# Mutating a minibinder against a YdhG-like protein

The target, a YdhG-like domain-containing protein from Flavobacteriales: MNLESVIEKRGEHCAEELRFTRNLILSSHLGINESIKYGLPFFSLKRIMAYMDVQKGKPIVAFMNGTKFGELSKELDFTGRKRVGHFSLANLNEKRHEILCALIDVAIEYDLGNH

The starting design, a helical minibinder of 64 residues: MKITQARVKFFVTAFLAGGGSYSDENIREAMEDYLDIHALNLTDEGKEDFFQKVKVEIEKQLNQ

The site on the target comprised strand residues Lys37, Phe42 and Tyr51, loop residues Tyr38 and Met64, and a basic loop running Gly80, Arg81, Lys82, Arg83, Val84. The binder met it mainly through helix 2, with Phe10 and Ala14 reaching in from helix 1. All structures and outcomes here are a model's predictions, not laboratory measurements. Each variant was made from, and compared with, the best design so far, called the working design.

## Y34E and D36W

Together, Y34E and D36W in helix 2 had a strongly negative predicted effect. Binder Tyr34 had packed on target Tyr38, while Asp36 had hydrogen-bonded to the backbone of target Lys82, Arg83 and Val84. The variant could not be placed with confidence. Tryptophan cannot mimic a carboxylate, and glutamate has no ring, so either mutation could have been responsible.

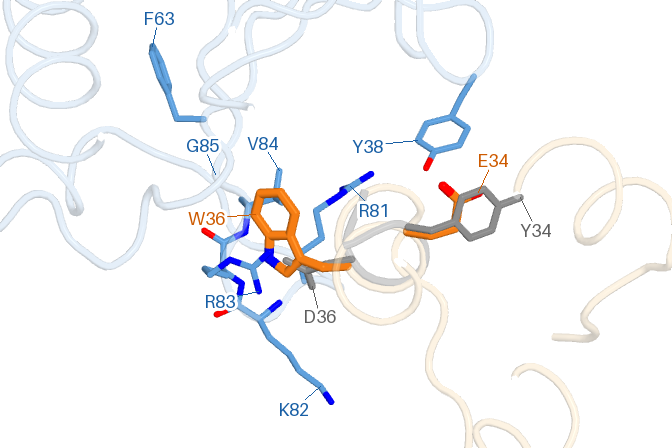
D36W and Y34E laid onto the earlier pose near target Tyr38 and Arg81 to Val84, with old side chains gray, new ones orange and target residues blue. Throughout, dashed lines are the polar contacts of just the one model drawn; some don't hold up in repeat predictions, and the text doesn't count them.

## Y34W and D36S

The predicted effect of Y34W with D36S was also strongly negative, and no reliable binding mode emerged. Position 34 stayed aromatic but grew, while serine offered the target's basic loop only a short, uncharged hydroxyl. Their separate costs remained unknown.

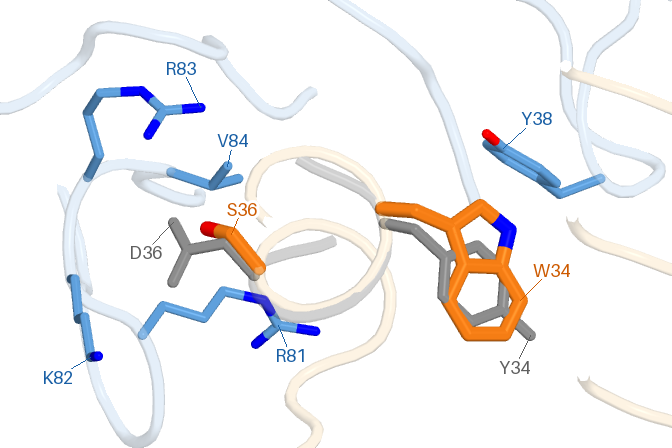
D36S and Y34W laid onto the earlier pose, with target Tyr38 and Arg81 to Val84.

## A39E

A39E, in the loop after helix 2, had a negative predicted effect. Binder Ala39 had rested against target Gly80 and Arg81. Glutamate formed a salt bridge with Arg81 but lost the Gly80 contact. An exposed ion pair often gains little over hydration, and this one may not have repaid the loss of a close fit.

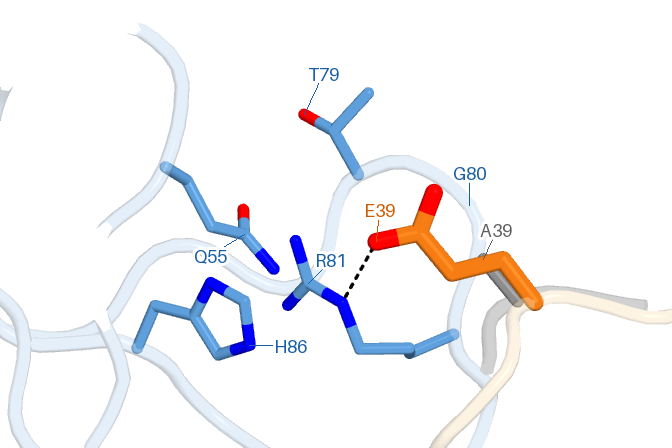
A39E beside target Gly80 and Arg81.

## F11L and I37D

Pairing F11L with I37D gave a large negative predicted effect. Binder Phe11 had only grazed target Tyr38, but Ile37 had nestled among target Tyr38, Phe42, Tyr51 and Met64. No dependable pose remained. Putting a charge into that hydrophobic patch was the likelier cause, although it was not tested alone.

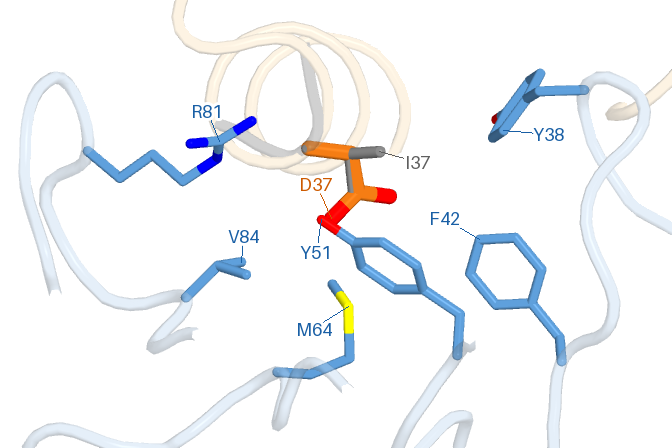
I37D laid onto the earlier pose among target Tyr38, Phe42, Tyr51 and Met64.

## A14I and A39F

For A14I with A39F, the predicted effect was sharply negative. Both binder alanines had touched the target, Ala14 at Tyr38 and Ala39 at Gly80 and Arg81. With larger side chains the placement became uncertain, suggesting that at least one position lacked the room.

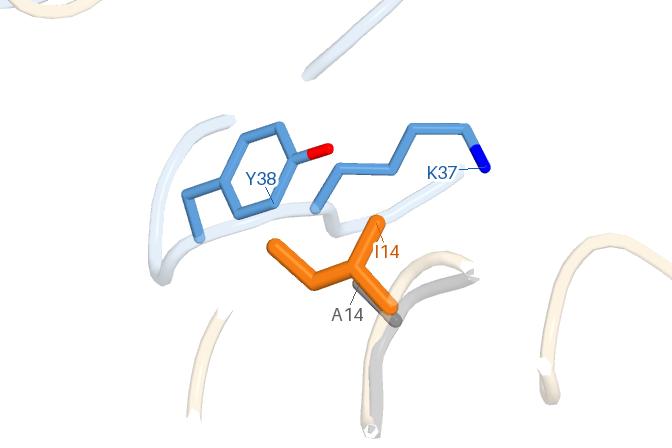
A14I laid onto the earlier pose near target Lys37 and Tyr38.

## A39T

A39T was about neutral in its predicted effect. Threonine preserved the packing on target Gly80 and Arg81 and added a hydrogen bond to Arg81. A compact side chain apparently fitted here, but the extra bond brought no clear benefit, and the working design kept Ala39.

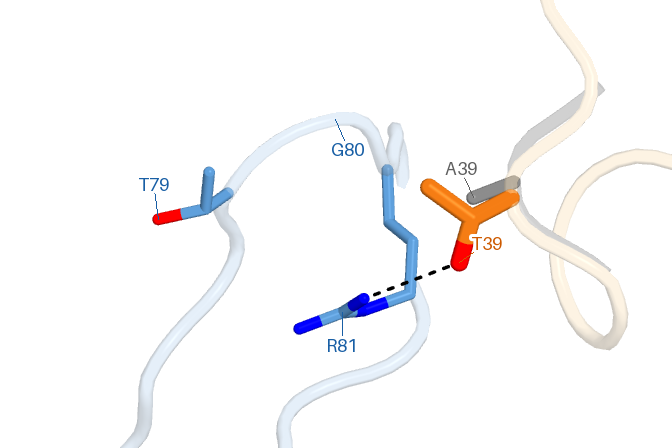
A39T with target Thr79, Gly80 and Arg81.

## I37L and A39R

The combination of I37L and A39R had a strongly negative predicted effect and left the pose unresolved. Leucine is as hydrophobic as isoleucine but branches differently, which might have spoiled the fit against target Tyr51 and its neighbours. Arginine, meanwhile, brought bulk and positive charge to a position beside target Arg81.

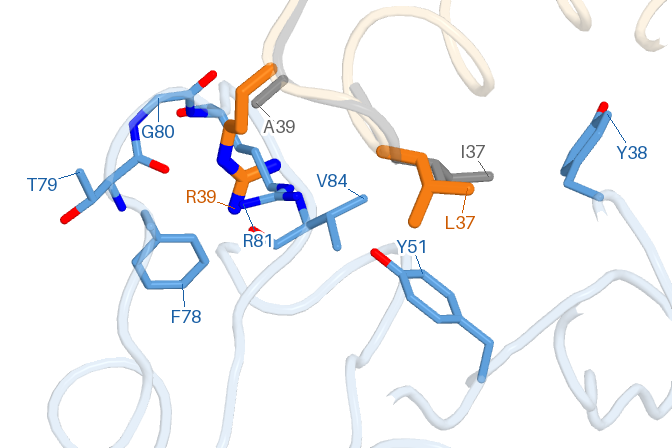
I37L and A39R laid onto the earlier pose, with target Tyr38, Tyr51, Gly80 and Arg81.

## A17S and H38F

A17S with H38F had a positive predicted effect, and this variant became the working design. Binder position 17, in helix 1, made no consistent target contact as either residue. Binder Phe38 packed on target Tyr38, as histidine had, while Ile37 lost its contact with that tyrosine. A larger, less polar ring plausibly made a better partner for Tyr38, but the gain belonged to the pair, since neither mutation was tried alone.

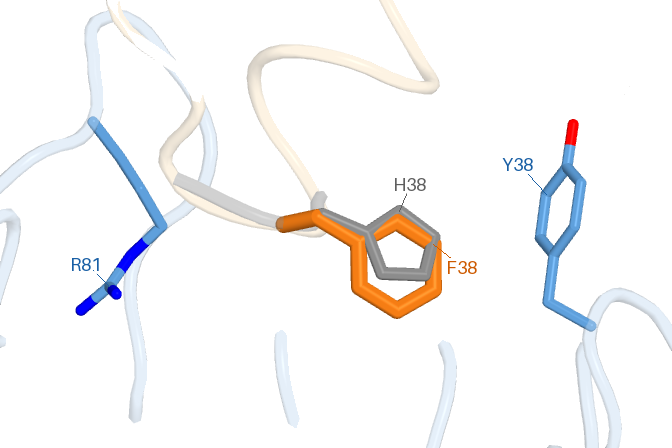
H38F with target Tyr38 and Arg81.

## I37F

On its own, I37F produced a large negative predicted effect. Binder Ile37 had been packing on target Phe42, Tyr51 and Met64, and with phenylalanine there was no convincing pose. Hydrophobicity alone was evidently insufficient: the patch seemed to need a particular size and shape.

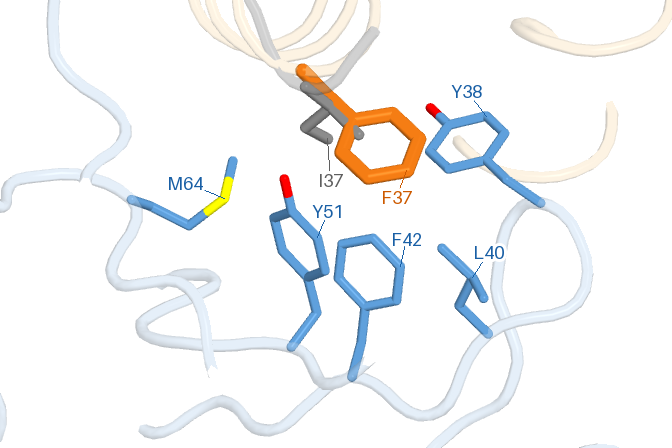
I37F near target Phe42, Tyr51 and Met64.

## I37F and K47W

With I37F and K47W together, the predicted effect was again strongly negative. Binder Lys47, in helix 3, had lain close to the like charge of target Lys82. Removing that possible repulsion did not restore a credible pose, and because I37F alone had been so damaging, little could be learned about position 47.

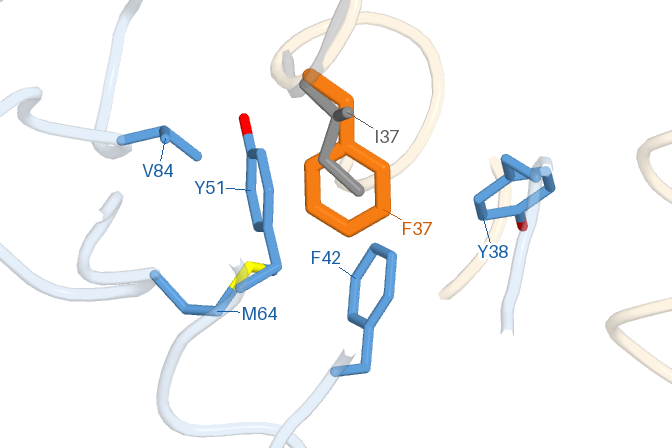
I37F with target Tyr38, Phe42, Tyr51, Met64 and Val84.

## F10E

The predicted effect of F10E was positive, and it joined A17S and H38F in the working design. Binder Glu10 packed on target Tyr38 just as Phe10 had, so the contacts did not explain the gain. An acidic side chain may have suited this lysine- and arginine-rich site, although no salt bridge from Glu10 appeared.

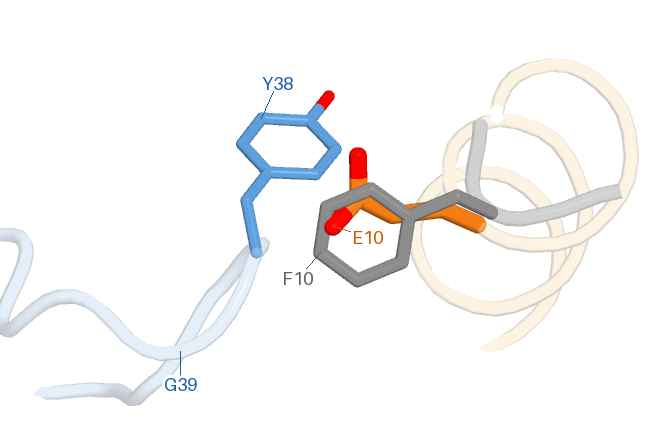
F10E beside target Tyr38 and Gly39.

## D36E and A39E

Combining D36E and A39E had a strongly negative predicted effect. Binder Glu36 kept the hydrogen bonds to the backbone of target Lys82, Arg83 and Val84 and added packing on Arg83. Glu39 again traded the Gly80 contact for a salt bridge with Arg81. A39E had already been unfavorable alone, and the extra methylene at position 36 may have added strain. Plentiful contacts did not guarantee a better design.

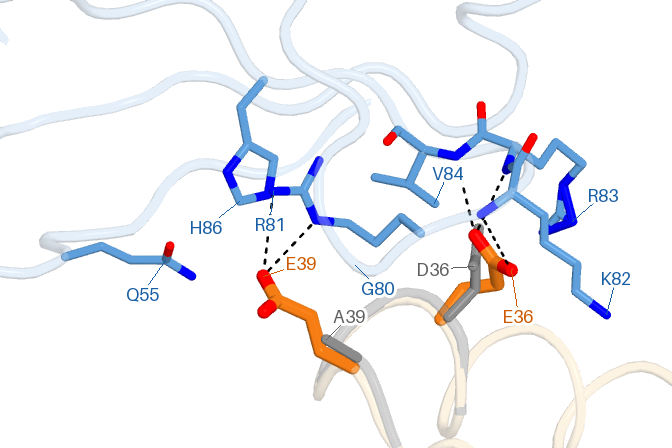
D36E and A39E along the target loop from Gly80 to Val84.

## D33F

D33F, in helix 2, was negative in its predicted effect. Binder Asp33 had packed on target Met64, and phenylalanine touched both Met64 and Arg83. In the starting design Asp33 had also formed a salt bridge with Arg83. That bridge was no longer evident in the working design, but a nearby negative charge may still have been worth more than the added packing.

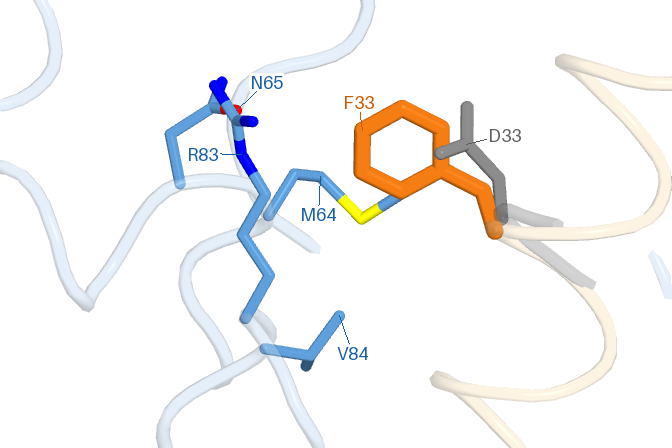
D33F near target Met64 and Arg83.

## D36Q

A negative predicted effect followed D36Q as well. Glutamine retained the hydrogen bonds to the backbone of target Lys82, Arg83 and Val84. The binder backbone at positions 36 and 37 gained hydrogen bonds to Arg81, Ala39 regained packing on it, and binder Lys47 was no longer close to Lys82. These apparent gains did not help, perhaps because a longer, neutral amide suited the loop less well than a short carboxylate.

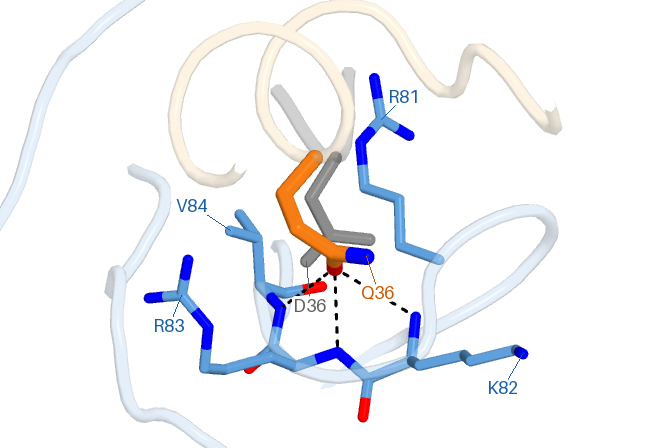
D36Q with target Arg81, Lys82, Arg83 and Val84.

## F11Y and F38V

F11Y with F38V had a large negative predicted effect. Binder Tyr11, like Phe11, only brushed target Tyr38, whereas Val38 lost the packing that Phe38 had made on it. Valine was probably too short to reach, and it is also a poor helix former. This pointed to F38V, without excluding a cost from F11Y.

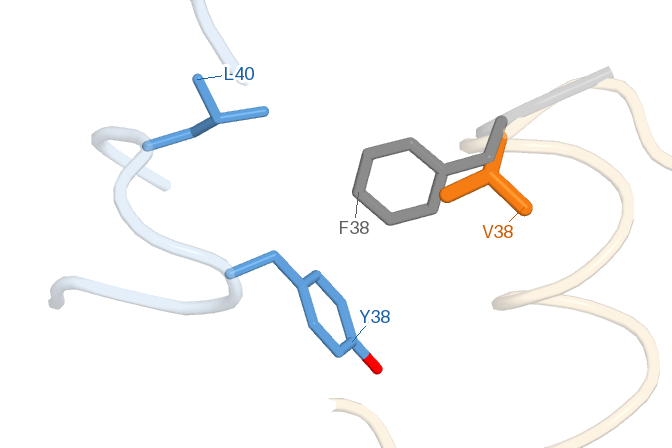
F38V with target Tyr38 and Leu40.

## Y34L

For Y34L, the predicted effect was negative. Binder Leu34 still packed on target Tyr38, so the contact survived but changed in character. The flat ring of tyrosine may have matched the target's ring better than a branched aliphatic group did.

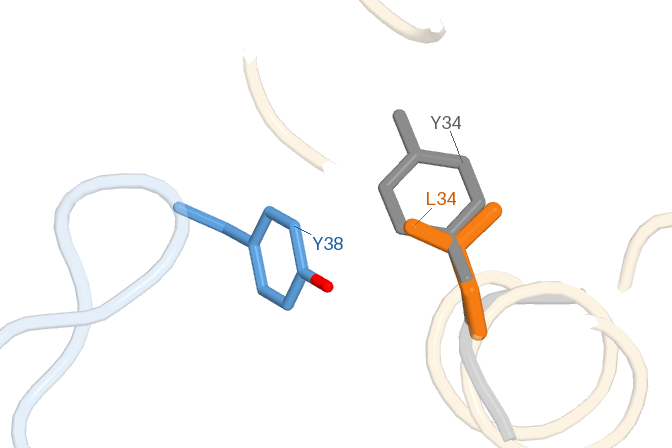
Y34L beside target Tyr38.

## D33L and A39N

Introducing D33L and A39N gave a strongly negative predicted effect. Binder Asp33 had touched target Met64, and Ala39 had touched Gly80, but the variant had no trustworthy pose. Losing the acid near Arg83, crowding Gly80, or both could have accounted for it.

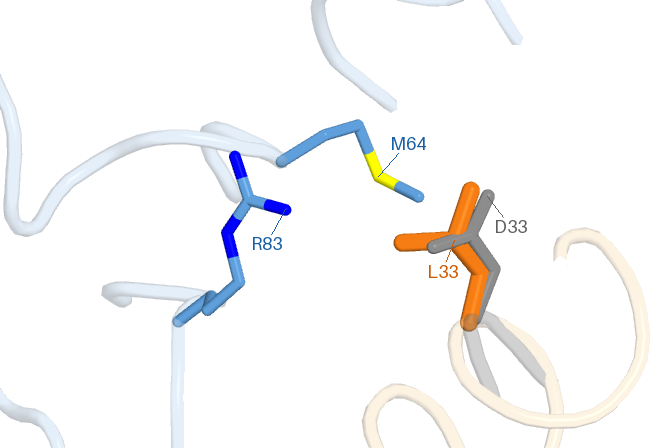
D33L near target Met64 and Arg83.

## D36I

The predicted effect of D36I was heavily negative. Isoleucine packed only on target Arg83, and the hydrogen bonds to the loop backbone disappeared, along with the packing on Arg81, Lys82 and Val84. Binder Lys47 was again clear of target Lys82, to no avail. A hydrocarbon side chain cannot accept hydrogen bonds, which probably explained why this substitution cost more than glutamine had.

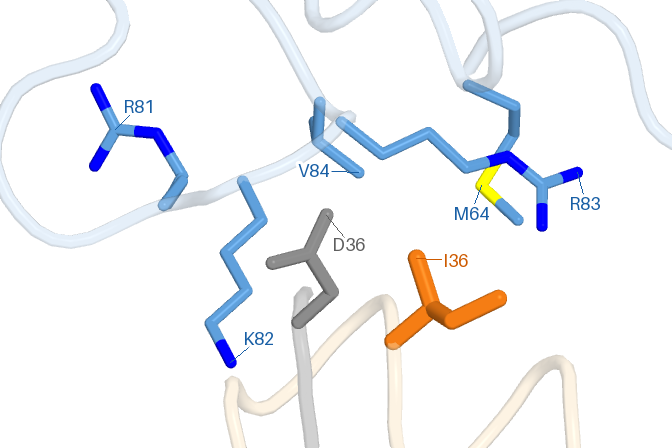
D36I with target Met64 and Arg81 to Val84.

## A14R and D36S

A14R with D36S had a strongly negative predicted effect, leaving the binder's position in doubt. Arginine replaced the small binder alanine against target Tyr38, and serine again removed the carboxylate facing the basic loop. Both variants containing D36S fared badly, but each carried another mutation.

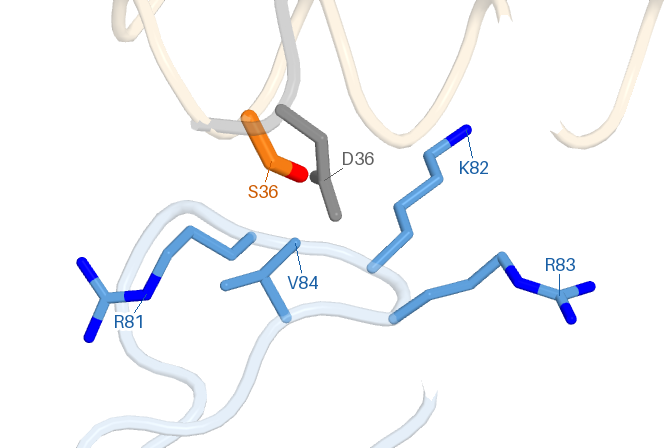
D36S with target Arg81 to Val84.

## The final design

The best design overall carried F10E, A17S and H38F: MKITQARVKEFVTAFLSGGGSYSDENIREAMEDYLDIFALNLTDEGKEDFFQKVKVEIEKQLNQ

Its predicted improvement over the start was large, and its interface was modelled with confidence. Binder Glu10, Ala14, Tyr34 and Phe38 gathered around target Tyr38. Binder Ile37 packed on target Phe42, Tyr51 and Met64, with its backbone hydrogen-bonded to Tyr51, while Asp36 held the basic loop.

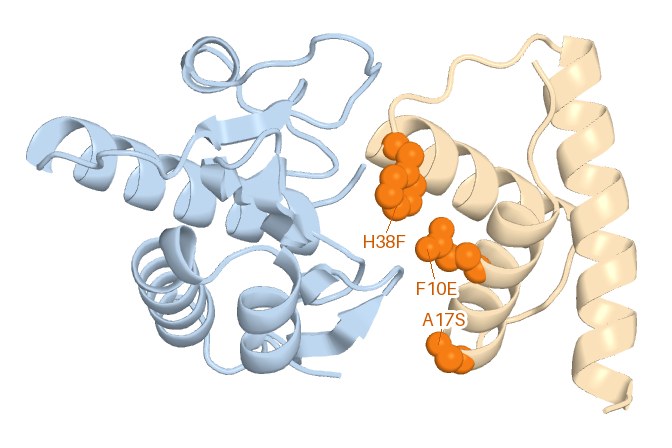
The whole final complex, with the target pale blue, the binder pale orange and the side chains that differ from the start as orange spheres.

## What this target wants from a binder

The predictions favor two anchors on helix 2. One is aspartate at binder position 36, short, charged and able to accept hydrogen bonds from the backbone of target Lys82, Arg83 and Val84. The other is isoleucine at 37, fitted against target Phe42, Tyr51 and Met64. Every variant that altered either fared worse, although several carried other mutations too.

Around target Tyr38, the predictions favor tyrosine at binder position 34, phenylalanine at 38 and glutamate at 10. Serine at 17 came with Phe38 and has no demonstrated role of its own. Position 33 did best as aspartate, and position 39 as a compact alanine or threonine beside target Gly80. Alanine also looks safest at 14, though it was changed only in pairs.

The changes to avoid, on these predictions, are bulk or charge at 37, hydrophobic replacements for Asp33 or Asp36, loss of the rings at 34 and 38, and long side chains at 39. An extra salt bridge or hydrogen bond was not, in itself, enough to improve the predicted binding.